A minibinder for a Burkholderiaceae HEPN domain protein

The target is a HEPN domain-containing protein from Burkholderiaceae: MSITINDLVTLAGQLANGATEQEWRSAASRAYYADFHKALEVADGCLPVYNVVMGEHERLTERLKKQGNKGKSLAYVLIDHKKVRTRADYKLTKAFTQADATDLIALCPAFFQQADDFYNFVTAQSGTGP

The starting design is a minibinder of 77 residues: MRSLSKEEILEVLRRNPELARVVEENPLLNHLFQYVMRSNPEDPSALRRALRIARKRGSEDAQVLIRFFRRLVREVQ

The two are predicted to dock like this:
Amino acid sequence: MSITINDLVTLAGQLANGATEQEWRSAASRAYYADFHKALEVADGCLPVYNVVMGEHERLTERLKKQGNKGKSLAYVLIDHKKVRTRADYKLTKAFTQADATDLIALCPAFFQQADDFYNFVTAQSGTGP
Amino acid sequence: MRSLSKEEILEVLRRNPELARVVEENPLLNHLFQYVMRSNPEDPSALRRALRIARKRGSEDAQVLIRFFRRLVREVQ
């Protein structure tokens, strides 16, 4: 049995509807990983293998940054969303609200579209020349 | 007023050069701009969310995007 990127978004939504901060923090973490796995999926689908030794999140964002302005833009949005997850998972004494979680979840479809636009841009460059 | 096509979004940016600079230079602000433009601009929930997120940034560039969103609200009345 396996799960999909959409399953992560669905779980994030369920957790964000909870009454507790720990549920909201968990929701943000699931929403970020949905973004991460979407970006990884499109990178693997259209970019050369990138086997540089580093953490998984840093490897993905560095890989994307090498791909022109659309790749840099996707990477920087992912990095910004990661900051929310880092606060949720690691900054236990920092404030974290339900809106922090629901805002991140609401932006997932736009991020997924940006990732798809990146994929389509890269694959169109490999199309027929003049 | 419905969600905009890619071509219509580009026309909005052509007509608003300060906004165009801001979204080109600021990936997160561009992300919020695209979020709003690809939803119904009359949708109070999407626009309200985008305004709240943009206000948290507090920069002069974020104010450019906020002013554009406020003009968009007025134009649908």

The site is a helical surface where the target's hydrophobic V77, A106, L107, A110 and F111 are bordered by acidic D80, D100, D103 and D117. The binder's third helix lies across it with L28, H31, L32, Y35 and R38, while its fourth helix presents R49, R52, I53, K56 and R57 to the aspartates. Binder P27, in a loop, rests against target S73 and Y76.

All structures and outcomes here are computed, and none is measured at the bench. Each candidate is built from the best design so far, the incumbent, and compared with it. Replacements always refer to the binder.

The first candidate, L28H/L32W/Y35I, underperforms the starting design in silico by a wide margin. In the incumbent, binder L28 lies against target D80, and binder L32 and Y35 both meet target L107. The candidate has no reliable predicted pose, so its new contacts are unknown. Tryptophan may be too bulky at position 32, but any of the replacements could be responsible.

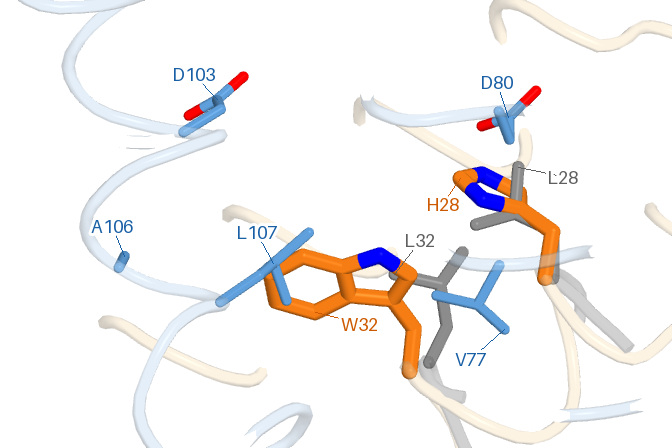
L28H/L32W overlaid on the incumbent's pose, with old side chains in gray, new ones in orange and target residues, including V77, D80 and L107, in blue. In every panel, a dashed line is a polar contact in that particular model; some don't hold up in repeat predictions, and the text doesn't count them.

Y35W/R52N/I53K also underperforms heavily. Target D103 ordinarily forms a salt bridge with binder R52 and touches binder I53. Asparagine gives up the bridging charge, lysine puts a charge where a hydrophobic side chain sat, and tryptophan enlarges the ring beside target L107. With no dependable model of the complex, these possible costs cannot be separated.

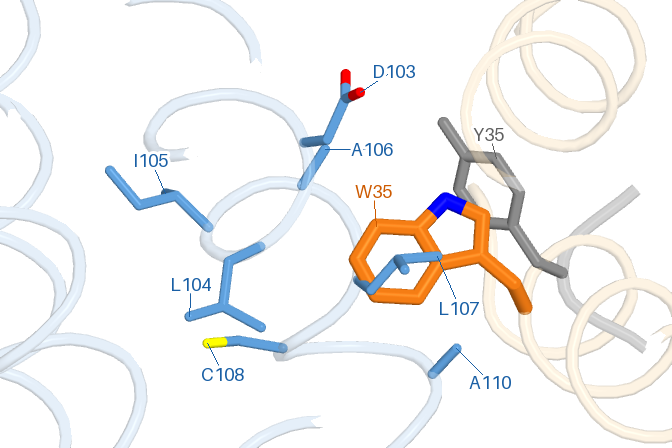
Y35W overlaid on the incumbent's pose near target A106, L107 and A110.

Next comes L28H/R38N/R49Y, which falls far below the incumbent in silico. It removes the binder arginines that pair with target D117 and D103, and no trustworthy pose emerges. Losing positive charge against an acidic surface is a plausible cause, although the histidine beside target D80 may contribute.

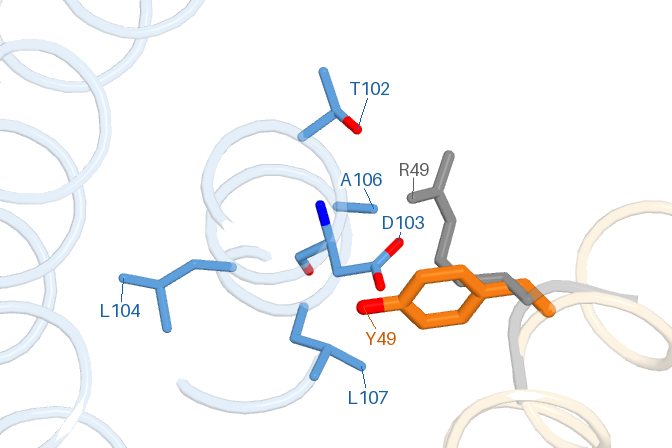
R49Y overlaid on the incumbent's pose near target D103, A106 and L107.

R49L, made alone, underperforms. Binder R49 lies along target D103 and A106 while its charged tip pairs with D103. Leucine can offer hydrocarbon surface but no salt bridge, and the candidate's placement becomes uncertain. This suggests that arginine's charge, reach or both matter here.

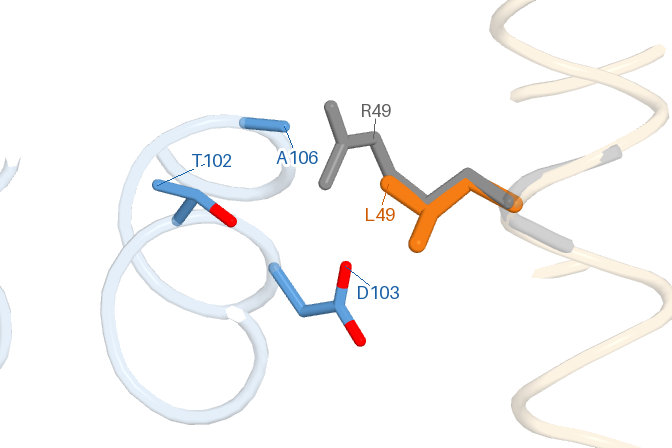
R49L overlaid on the incumbent's pose beside target T102, D103 and A106.

With L28D/Y35S/R57K, the design underperforms by a large margin. There is no credible pose to inspect, but aspartate at binder position 28 would face the like charge of target D80, and serine would remove the ring covering target L107 and A110. Lysine keeps the charge of binder R57, though perhaps not its bridge to target D80.

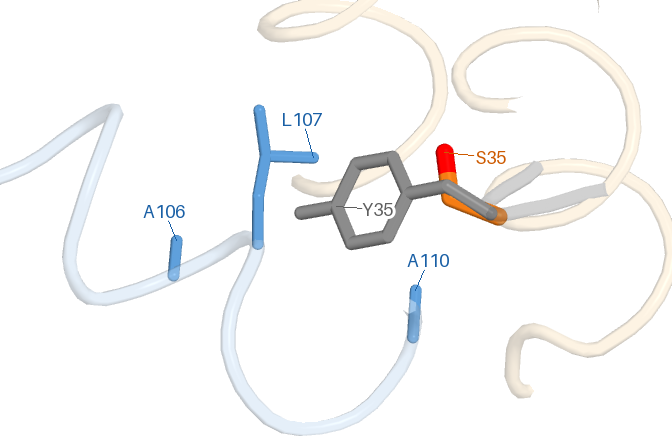
Y35S overlaid on the incumbent's pose beside target A106, L107 and A110.

L28I/H31L/R57Q strongly underperforms in silico. The incumbent's H31 sits among target V77, L107, A110 and F111, while its L28 and R57 both meet target D80. Glutamine cannot preserve the salt bridge to that aspartate. The prediction settles on no clear arrangement, and this result alone says little about the individual replacements.

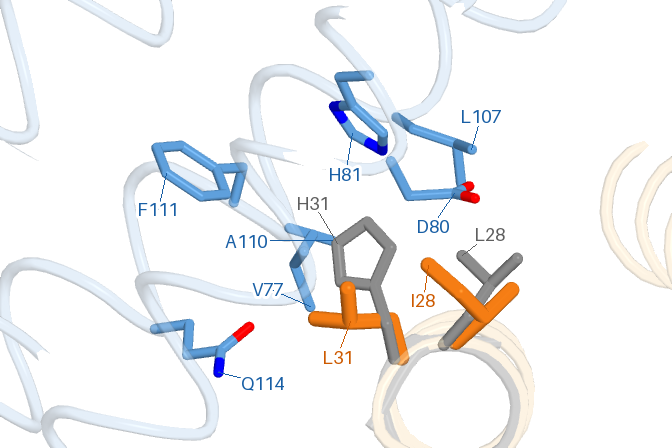
H31L/L28I overlaid on the incumbent's pose among target V77, D80, L107 and F111.

The candidate L32R/Y35F/K56E underperforms severely. Its contacts cannot be read with confidence, but arginine would bring a charge against hydrophobic target L107, and glutamate would turn the attraction between binder K56 and target D100 into repulsion. Whatever the loss of the tyrosine hydroxyl does is hidden among these larger changes.

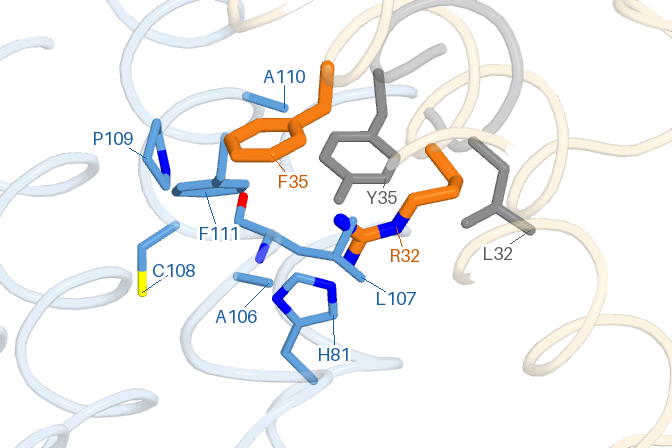
Y35F/L32R overlaid on the incumbent's pose near target H81, A106, L107 and A110.

H31L on its own outperforms the incumbent in silico by a wide margin. Leucine keeps histidine's contacts with target L107, A110 and F111, though in this model not V77. Binder Y35 shifts from target A110 to A106, and binder K56 loses its bridge to target D100. The likely benefit is a better chemical match, since leucine covers a hydrophobic patch without burying polar ring nitrogens. This candidate becomes the incumbent, and the earlier loss with L28I/H31L/R57Q now points toward one or both of the accompanying replacements.

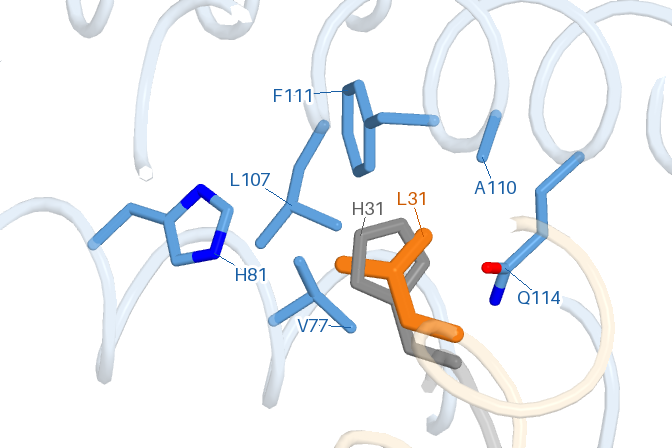
H31L among target V77, H81, L107, A110 and F111.

E24P/I53V/R57L underperforms the new incumbent by a long way. Valine still touches target D103, and binder K56 regains target D100. However, leucine at position 57 gives up the salt bridge to target D80 and finds no lasting contact in return. Proline loses only a glancing contact with target N69, but may distort the binder's second helix. The missing bridge and the proline are both reasonable suspects.

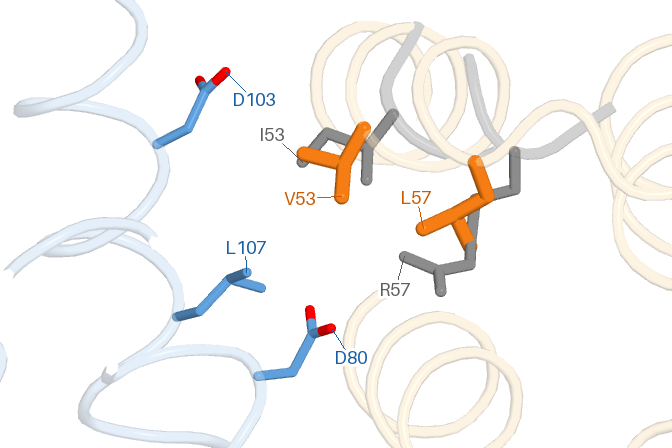
I53V/R57L with target D80, D103 and L107.

L28I/R70E/V73L outperforms in silico, and all three replacements carry forward. Binder I28 meets target V77 and D80 just as the incumbent's leucine does, while positions 70 and 73, on the binder's fifth helix, have no persistent target contact before or after. The contacts do not explain the gain. Since isoleucine is acceptable here, R57Q becomes the likeliest liability in L28I/H31L/R57Q.

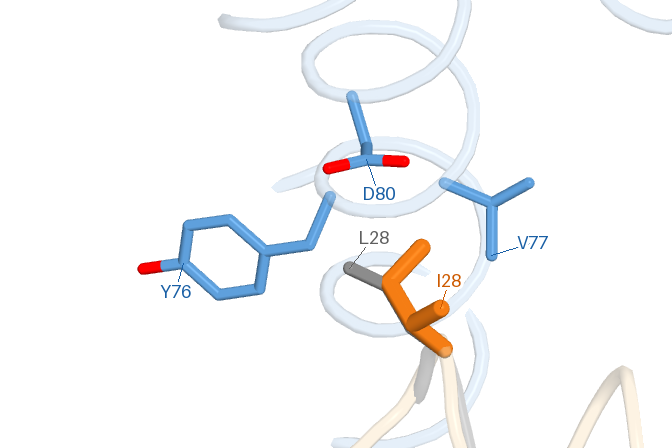
L28I beside target Y76, V77 and D80.

The next candidate, A46I/L51I/I53L, outperforms that design and takes over as incumbent. All three positions lie on the binder's fourth helix. Leucine at 53 rests on target D103 as isoleucine did, and neither the old nor the new residues at 46 and 51 consistently reach the target. Better packing within the binder is possible, but no single replacement can claim the credit.

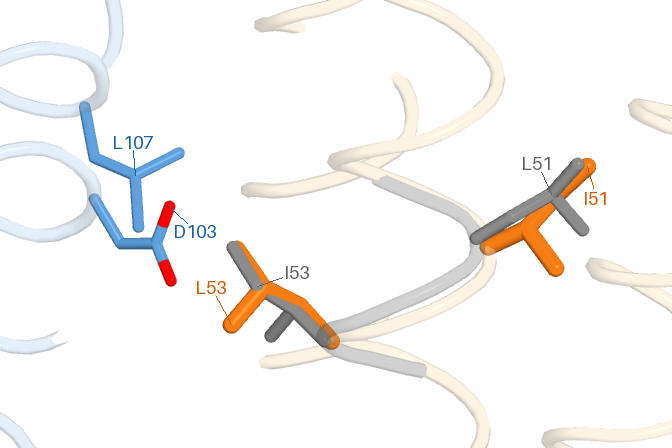
I53L/L51I with target D103 and L107.

R49K underperforms in silico. Lysine retains the salt bridge to target D103 and the contact with target A106, but loses arginine's close packing against D103. Together with R49L, this suggests that the position benefits from both a positive charge and the long, flat-ended shape of arginine.

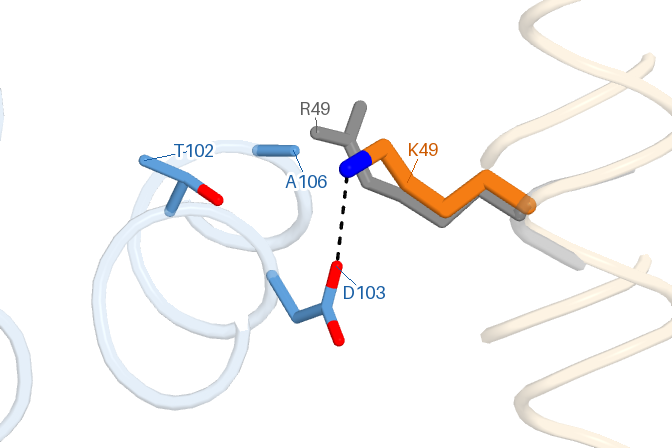
R49K beside target T102, D103 and A106.

E24D/L31F/Y35L likewise underperforms the incumbent. Binder L31 by now touches target V77, L107, A110 and F111, and phenylalanine keeps these while adding target H81. Leucine at 35 holds target L107 but trades A106 for A110. Target L107 also loses binder L32 and picks up binder L53, while binder position 24 stays off the interface. The larger ring at 31 or the smaller side chain at 35 may disturb the fit, so touching more of the target is no guarantee of improvement.

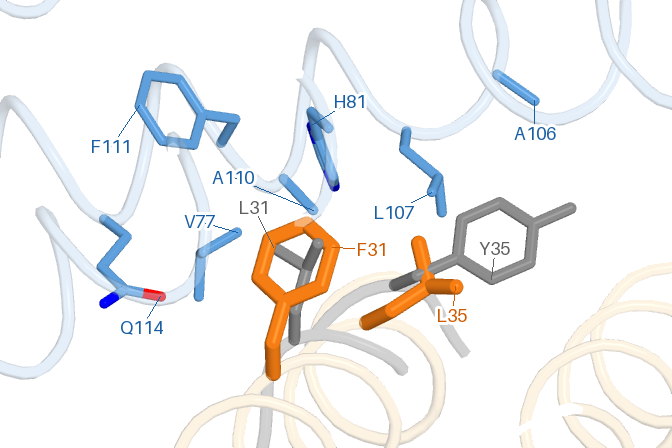
L31F/Y35L among target V77, H81, A106, L107, A110 and F111.

For E24V/R49E/L53M, the result is a large underperformance. Binder R49 and L53 both meet target D103 in the incumbent, whereas the candidate cannot be placed reliably. Repulsion between the new glutamate and that aspartate is the simplest inference, in keeping with the other losses at position 49, though it is not tested alone.

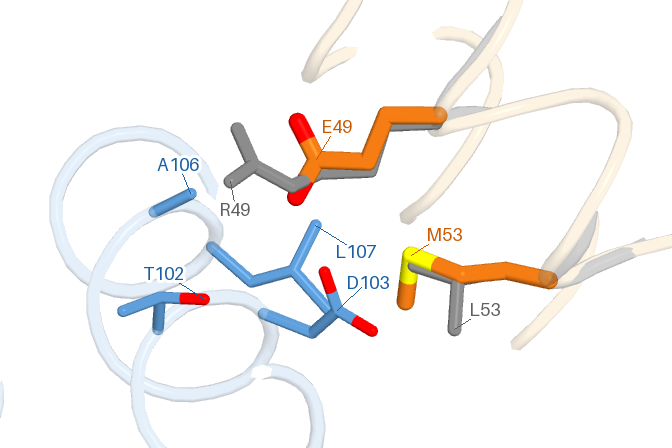
L53M/R49E overlaid on the incumbent's pose near target D103, A106 and L107.

Q34L/Y35W/R49N underperforms sharply in silico. The incumbent's Q34 only grazes target A110, but its Y35 covers target A106 and L107, and its R49 pairs with target D103. Again the pose is unresolved. Asparagine lacks arginine's charge and length, and tryptophan may crowd the space that tyrosine fills.

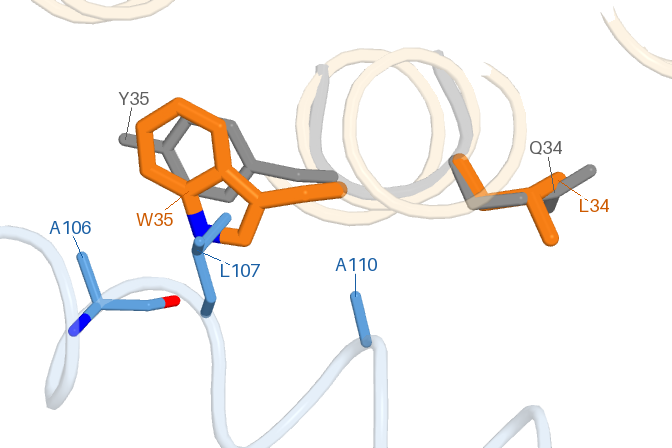
Y35W/Q34L overlaid on the incumbent's pose beside target A106, L107 and A110.

L32I/S39A/R57Y underperforms, leaving the incumbent in place. Isoleucine at 32 loses leucine's contact with target L107, which binder L53 now touches, and binder position 39 makes no regular contact either way. Tyrosine at 57 lies against target D80 and hydrogen bonds to it in place of the salt bridge. The neutral partner for D80, the lost packing at 32 or both could account for the decline.

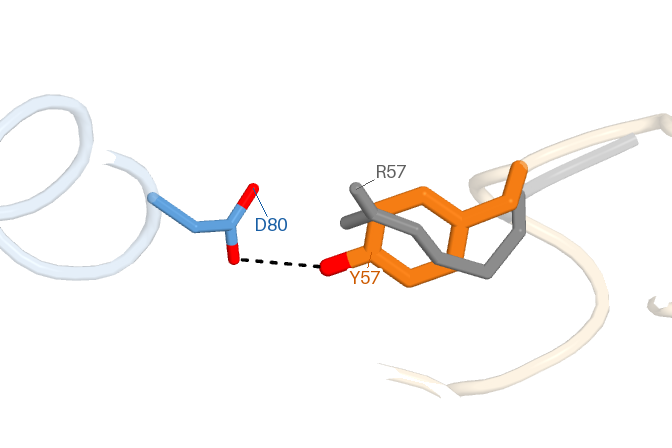
R57Y beside target D80.

The best design overall carries L28I/H31L/A46I/L51I/I53L/R70E/V73L. It far outperforms the start in silico, and its interface is predicted with confidence. Its sequence is: MRSLSKEEILEVLRRNPELARVVEENPILNLLFQYVMRSNPEDPSILRRAIRLARKRGSEDAQVLIRFFERLLREVQ

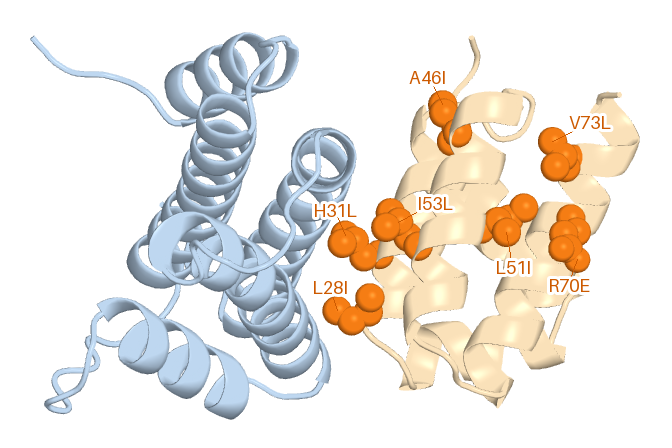
The final complex, with the target in pale blue, the binder in pale orange and side chains that differ from the start as orange spheres.

Against this target, the predictions favor a hydrophobic center with a positively charged border. The clearest preference is leucine at binder position 31, facing target V77, L107, A110 and F111. Around it, binder I28 meets target V77 and D80, binder L32 and Y35 cover target L107, and binder P27 rests on target S73 and Y76. Support for I28, L32 and Y35 comes only from combined replacements, as it does for L53 and the changes away from the interface, and P27 is never varied.

At the border, the predictions favor arginine at binder position 49, against target D103 and A106, where even lysine falls short. The best model also pairs binder R52 with target D103, binder R57 with target D80 and, less consistently, binder K56 with target D100. Binder L53 leans on target D103, and binder R38 ends up against target Q113. For predicted binding, the things to avoid are histidine at position 31 and the loss of arginine at 49. The combined replacements also caution against neutralizing position 57, pointing acidic side chains at the target's aspartates, and putting charges or larger rings into the hydrophobic center.